The starting design is a 68-residue minibinder with three helices, set against a DUF3783 domain-containing protein from Bacillota.

Target sequence: MKDTILVYRLPEYIKSKIQSIGKDLDIAIDEIDPHDIHQTMGYLLHLEGYQRQSQSSILTMMQEPFVFFALQKDNQLELLLQLFRLKGIPFIPYKAVLTQHNVNYTFSQLYQSVAKEYSYMTQKPQ

Starting design: MRRRLTREEFFEQLYRDYRRFFARSGGVDPDEALRAFLKRLLLFFEDPEDFREFAEEFSGFVREREAR

Structure prediction before any mutation:
């Protein structure tokens, strides 16, 4: 599987910076369409064996930016986060990394889980 | 969850989350499971130094609890 970053609801200038980083590191950059929030992460990554699901007409507006990393090497994530800072990309609170478990989640499920975890983590001790 | 937690309450809650994560890991080495758990949390820290300090503190908390 090629290294991939999925982006959701990023301002164009930020998305362009991530695309530039992707070009430099040979990482595919793809965007999650708001109409696809009920599809699995495996489908959104175009993984073999993941089919587009039939979805109800109900759209849930998830309004915060999201970045999803599907990376092969453990050390790539830290490099990408450093490059985000160096290129002036503002901190994006909602992010996740591909796992054997979350590949089967819908993006909507993943988004809600990450939002809850971020809220929880922002209460860390002083 | 909007209520402010004490440091101890926060680490107790996080420890319970780690234990659930470890249980789902299917028998991996505890040290590897802790590293994997903490790696997911890196994404919530803007400053990598803050993450490193947090990870060291939580790792110490885990070791203390596991030693009982």
């Amino acid at each position: 599987m090629k290294d991939t970053i999925l982006v959701y609801r990023l301002p164009e200038y930020i998305k362009s910076k991530i695309q530039s980083i992707g070009k430099d590191l040979d990482i595919a950059i793809d965007e999650i369409d708001p109409h696809d929030i009920h599809q699995t992460m495996g489908y959104l990554l175009h993984l073999e064996g993941y089919q587009r699901q039939s979805q109800s007409s109900i759209l849930t507006m998830m309004q915060e930016p999201f970045v999803f990393f599907a990376l092969q090497k453990d050390n790539q994530l830290e490099l990408l986060l450093q490059l985000f800072r160096l290129k002036g990309i503002p901190f994006i609170p909602y992010k996740a990394v591909l796992t054997q478990h979350n590949v089967n989640y819908t993006f909507s499920q993943l988004y809600q889980s990450v939002a809850k975890e971020y809220s929880y983590m922002t209460q860390k001790p002083q | 969850m909007r209520r402010r937690l004490t440091r101890e309450e926060f680490f107790e809650q996080l420890y319970r989350d780690y234990r659930r994560f470890f249980a789902r890991s299917g028998g991996v080495d505890p040290d590897e499971a802790l590293r994997a758990f903490l790696k997911r949390l890196l994404l919530f820290f803007e400053d990598p130094e803050d993450f490193r300090e947090f990870a060291e503190e939580f790792s110490g908390f885990v070791r203390e609890r596991e030693a009982r």

All structures and binding outcomes here are computed predictions, and none has been measured.

The end of the binder's second helix lies at the center of the interface. There, binder Leu42 and Leu43 meet a largely hydrophobic patch that includes target Phe69, Leu77 and Leu81. Binder Phe44 rests against Val114, Glu117, Tyr118 and Met121 in the target's last helix, and binder Arg40 forms a salt bridge with Glu117. The binder's first helix runs past target Tyr120 and the C-terminal tail, while its third reaches target Arg85 and Met121. Each mutant is made from, and compared with, the best design so far, called the parent.

## Mutant 1: F10L

F10L is predicted to leave binding to the target essentially unchanged. In the binder's first helix, Phe10 lies against target Tyr120, Met121 and Lys124. The smaller leucine only grazes Tyr120 and Met121, but binder Leu14 gains a contact with Met121, which may make up for the lost ring. The starting design remains the parent.

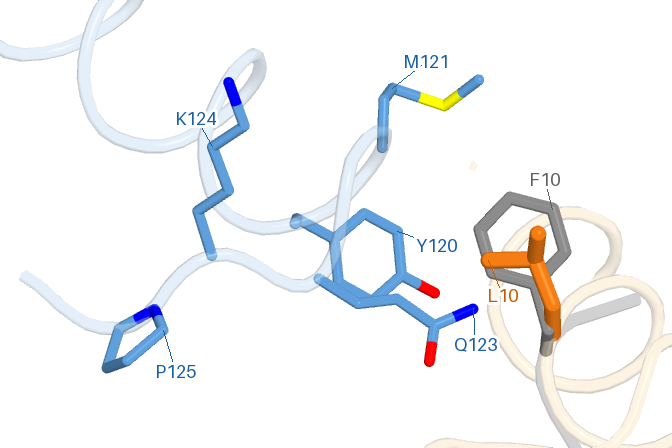
F10L beside target Tyr120, Met121 and Lys124, with the old side chain in gray, the new one in orange and target residues in blue. Only one of the repeated predictions is pictured each time, with dashes for its possible hydrogen bonds; the text goes by what most predictions agree on, which may be fewer bonds.

## Mutant 2: L5S/P48Y

Computationally, the binder carrying L5S/P48Y binds less well than the parent. Leu5, in the binder's opening loop, only brushes target Gln123, while Pro48 in its third helix rests on target Arg85. The mutant cannot be placed reliably on the target, so its contacts are unknown. Proline often suits the start of a helix, and a bulky tyrosine may disturb that spot, but either mutation could be responsible. Neither is kept.

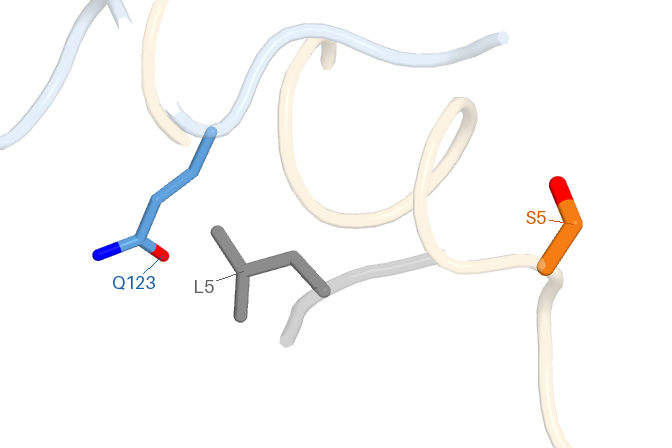
L5S near target Gln123, with the mutant laid onto the parent's pose.

## Mutant 3: Q13F/K39H

Q13F/K39H probably makes a worse binder, according to the prediction. In the parent, Gln13 of the first helix lies against target Tyr120, and Lys39 of the second helix just reaches target Asp74. The mutations replace two flexible polar side chains with stiffer rings, which may fit less easily. With no dependable bound arrangement for the mutant, the contacts cannot show which is at fault, and both are dropped.

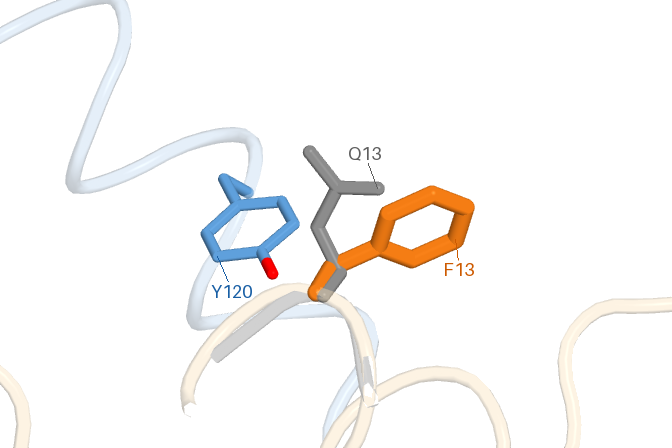
Q13F beside target Tyr120, with the mutant superimposed on the parent's pose.

## Mutant 4: F44G

Taken on its own, F44G appears to disfavor binding in the model. Phe44 closes the binder's second helix and sets its ring against target Val114, Glu117, Tyr118 and Met121. With glycine there, the binder finds no well-defined position. Removing the side chain probably leaves this surface uncovered, and glycine's flexibility may also loosen the helix. Phe44 stays.

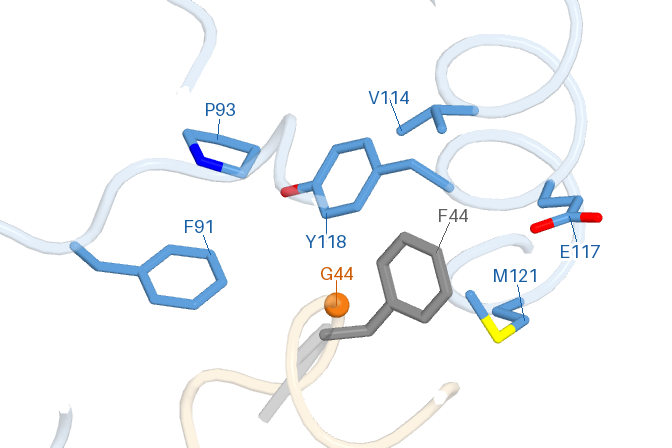
F44G among target Phe91, Pro93, Val114, Glu117, Tyr118 and Met121.

## Mutant 5: R3A/F54Y

The predicted effect of R3A/F54Y on binding is unfavorable. Binder Arg3, in the opening loop, has only a glancing contact with target Gln123, whereas binder Phe54, in the third helix, presses on target Met121. The mutant's placement is uncertain. Tyrosine's hydroxyl could be costly to bury beside a methionine without a hydrogen-bond partner, although its effect cannot be separated from that of losing Arg3. The parent is retained.

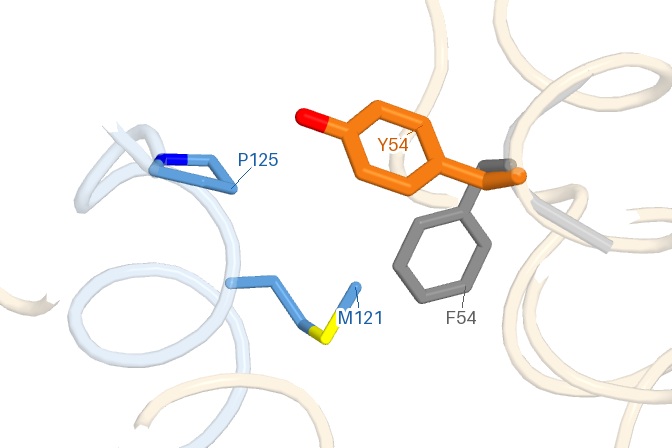
F54Y with target Met121 and Pro125.

## Mutant 6: R24N

The mutation modeled here is R24N, and it appears to leave binding unaffected. Arg24, in the binder's first helix, forms a hydrogen bond to target His101, while the shorter asparagine makes no lasting contact. The bond seems to be worth little, as is common where water can satisfy the same polar groups. The mutation is not adopted.

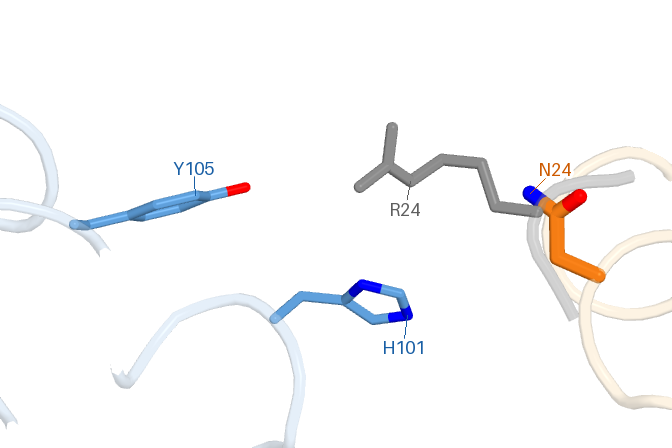
R24N with target His101 and Tyr105.

## Mutant 7: R4H

R4H is expected to leave binding about where it was. In the binder's opening loop, Arg4 leans on target Gln126, and histidine leans on the neighboring Pro125 instead. One contact with the tail apparently serves as well as the other. The hydrogen bond from binder Arg24 to target His101 also disappears, again without evident cost. The starting design is still the parent.

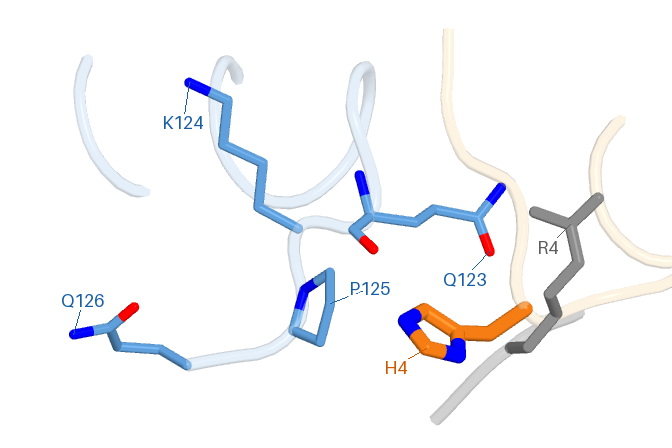
R4H alongside target Gln123, Lys124, Pro125 and Gln126.

## Mutant 8: F10Y/K39R

In the computation, the binder carrying F10Y/K39R binds more favorably than the parent. Like the phenylalanine before it, binder Tyr10 lies against target Tyr120 and Lys124. It also reaches Pro125, makes a backbone hydrogen bond with Tyr120, and hydrogen-bonds to the main chain of Met121, a residue against which Phe10 simply packed. In the second helix, binder Arg39 settles against target Asp74 and Leu77, where lysine only skimmed Asp74. Elsewhere, binder Leu14 gains packing with target Tyr120 and Met121, and binder Arg24 loses its bond to target His101.

Tyrosine plausibly suits the end of the target's helix because it offers both a broad ring and a hydroxyl for exposed backbone groups. The mutations arrive together, however, so neither can take the credit alone. Both are carried into the new parent.

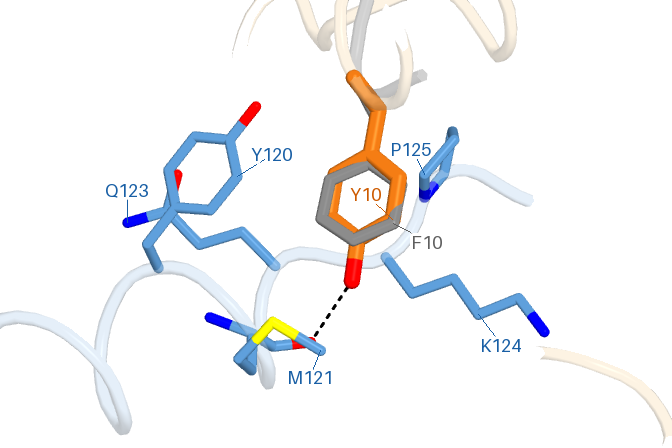
F10Y beside target Tyr120, Met121, Lys124 and Pro125.

## Mutant 9: F45W

F45W probably gives a far worse binder, by the prediction. Phe45 sits in the loop between the binder's second and third helices and touches target Met121, as do binder Leu41, Phe44 and Phe54. The tryptophan mutant has no reliable bound position. A reasonable inference is that this hydrophobic cluster lacks room for the larger indole ring. Phe45 is kept.

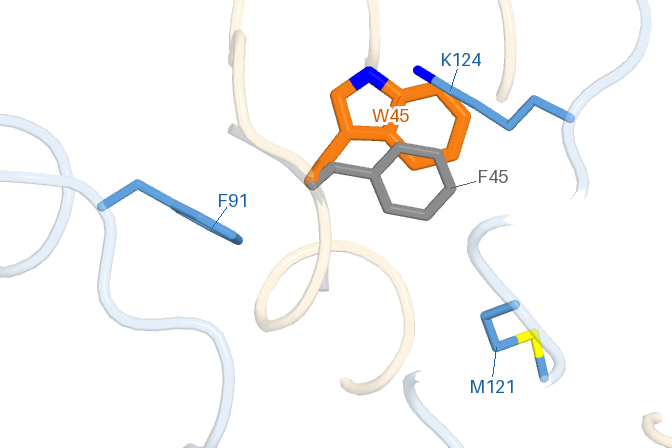
F45W with target Phe91, Met121 and Lys124.

## Mutant 10: F54M

By itself, F54M appears to disfavor modeled binding strongly. The parent's Phe54 meets target Met121 from the third helix, but with methionine there the binder's placement becomes unclear. Hydrophobic character alone therefore seems insufficient. The flat, rigid phenyl ring may be needed to shape the cluster or support the binder's fold, a reading also compatible with the earlier loss for R3A/F54Y. The parent stands.

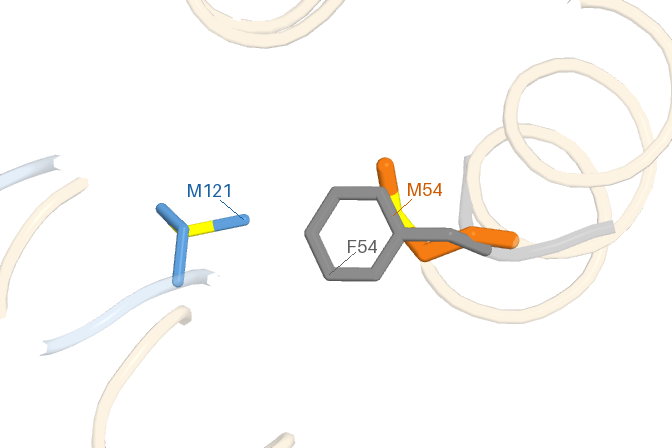
F54M next to target Met121.

## Mutant 11: R7W

Against this target, R7W is computed to be highly unfavorable. Arg7, in the binder's first helix, makes only light contact with target Pro125, while tryptophan lies against both Lys124 and Pro125. Other contacts give way, however: binder Leu5 leaves target Tyr120, binder Leu14 leaves target Met121, and binder Tyr10 loses its hydrogen bond to the Met121 backbone. The large ring seems to gain its hold on the tail at the expense of more valuable contacts with the helix. It is not kept.

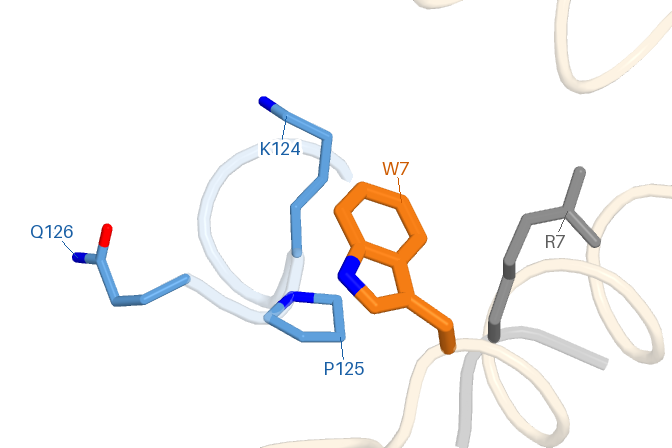
R7W beside target Lys124, Pro125 and Gln126.

## Mutant 12: Q13R

The modeled change is Q13R, and it appears to enhance binding. Glutamine and arginine at this position in the binder's first helix both rest on target Tyr120, so the contacts do not explain the gain. Arginine can lay its positively charged guanidinium group over an aromatic ring, but such a cation–π interaction is only a possibility here. Q13R joins F10Y/K39R in the parent.

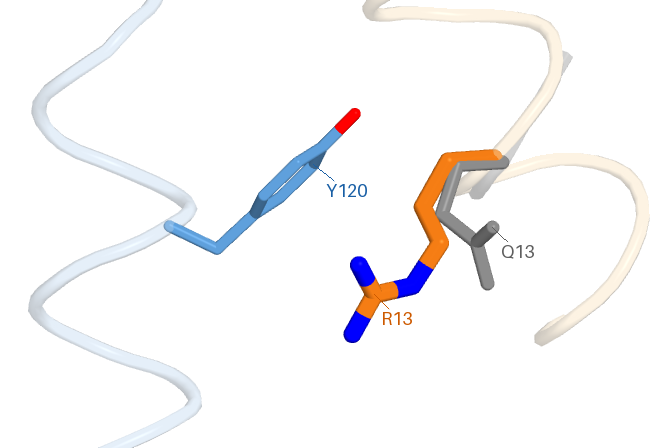
Q13R next to target Tyr120.

## Mutant 13: L43V

L43V is predicted to strengthen binding to the target. In the parent's second helix, Leu43 contacts target Leu77, Leu81, Lys95 and Ala96. Valine keeps Leu77 and Lys95, including a backbone hydrogen bond to the latter, and exchanges Leu81 and Ala96 for Phe69. Its neighbors gain contacts too: binder Arg40 with target Thr99, binder Leu41 with target Glu117, and binder Leu42 with target Leu77.

The shorter side chain may let this stretch of helix seat more closely. That would seem to outweigh the contacts lost between binder Leu14 and target Met121 and between binder Arg39 and target Leu77. This mutant becomes the parent.

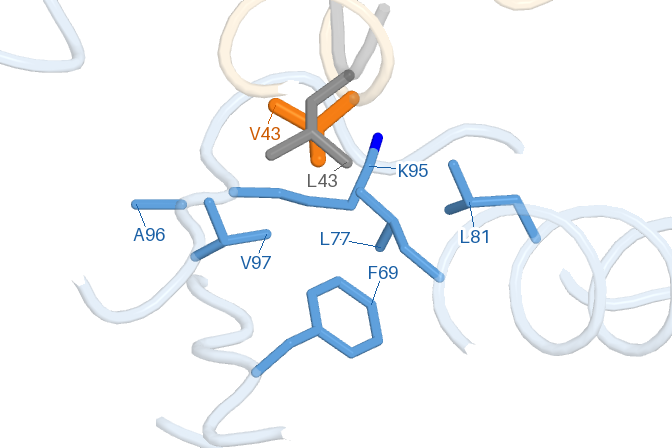
L43V among target Phe69, Leu77, Leu81, Lys95, Ala96 and Val97.

## Mutant 14: R39N

Computationally, the binder carrying R39N binds comparably to the parent. Binder Arg39 now lies against target Asp74 and hydrogen-bonds to its backbone, whereas asparagine merely brushes target Asp74 and Leu77. Neither length nor positive charge seems essential here. This hints that Tyr10 matters more in F10Y/K39R, though the surrounding design has since changed. Arg39 remains.

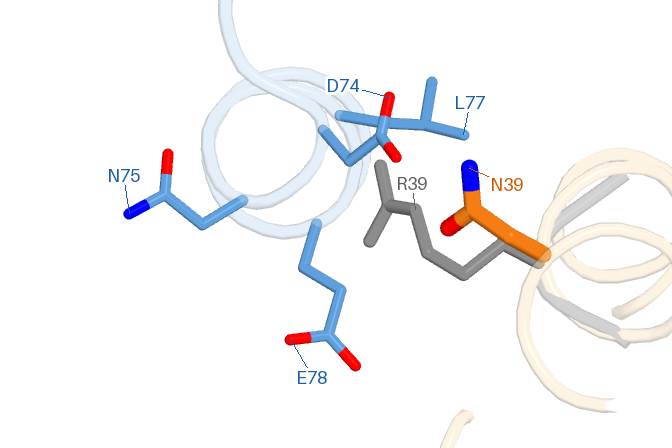
R39N with target Asp74, Asn75, Leu77 and Glu78.

## Mutant 15: F44H

F44H is probably a neutral change for predicted binding. Histidine at the end of the binder's second helix preserves phenylalanine's packing with target Glu117, Tyr118 and Met121. It gives up Val114 but adds a hydrogen bond to Glu117, while binder Phe11 loses touch with target Lys124. Set beside F44G, this suggests that the site needs filling and accepts a polar ring that finds a partner. The parent keeps Phe44.

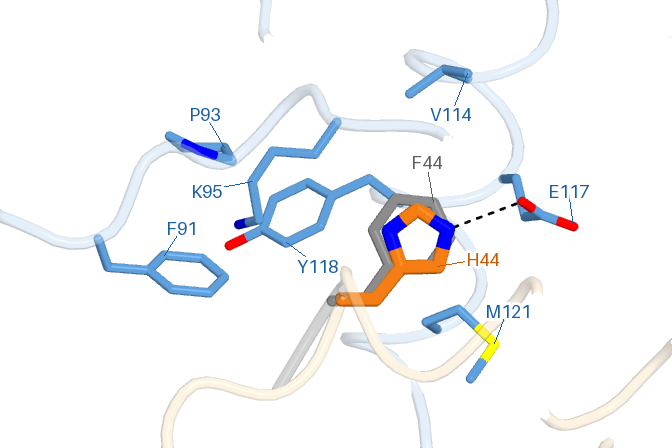
F44H among target Val114, Glu117, Tyr118 and Met121.

## Mutant 16: E57S

Considered alone, E57S appears to disfavor binding in the model. Glu57, in the parent's third helix, forms a salt bridge with target Lys124. Serine, short and uncharged, makes no persistent contact, and binder Phe11 also parts from Lys124. Since F44H loses that same Phe11 contact without apparent cost, the missing salt bridge is the likelier cause. Glu57 is retained.

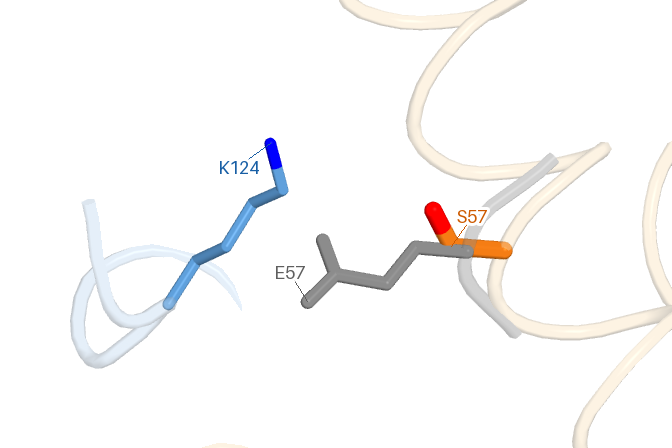
E57S beside target Lys124.

## The resulting design

The best design overall carries F10Y/Q13R/K39R/L43V. It is predicted to bind far better than the starting design, and its interface is modeled with confidence.

Final design: MRRRLTREEYFERLYRDYRRFFARSGGVDPDEALRAFLRRLLVFFEDPEDFREFAEEFSGFVREREAR

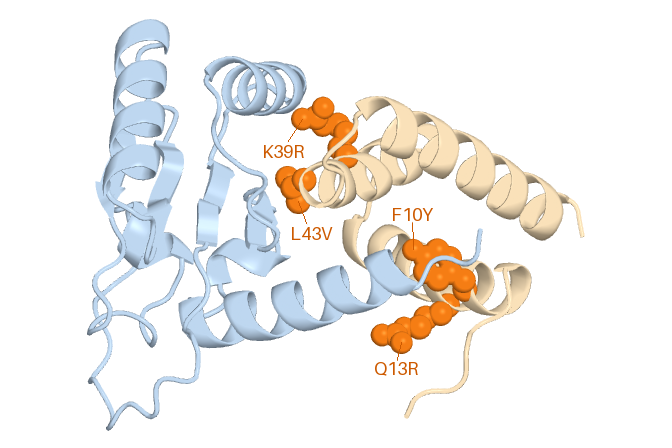
The whole final complex, with the target in pale blue, the binder in pale orange and the side chains of F10Y/Q13R/K39R/L43V as orange spheres.

## What the target wants

The predictions favor a binder that surrounds target Met121 with closely fitted hydrophobic side chains, supplied here by Leu41, Phe44, Phe45 and Phe54. Phenylalanine is preferred among the residues tried at binder positions 45 and 54, while position 44 also accepts histidine. At binder position 43, facing target Phe69, Leu77 and Lys95, compact valine does better than leucine.

Around this core, they favor a binder with Arg13 against target Tyr120 and an acidic residue at position 57 opposite target Lys124. Binder Tyr10, introduced together with Arg39, offers both a ring and hydrogen bonding to the end of the target's last helix. Binder positions 4, 24 and 39 appear more forgiving.

The changes to avoid in the binder are glycine at 44, tryptophan at 7 or 45, methionine at 54 and serine at 57. The pairs L5S/P48Y, Q13F/K39H and R3A/F54Y are also predicted to weaken binding, although the responsible mutation in each remains unresolved.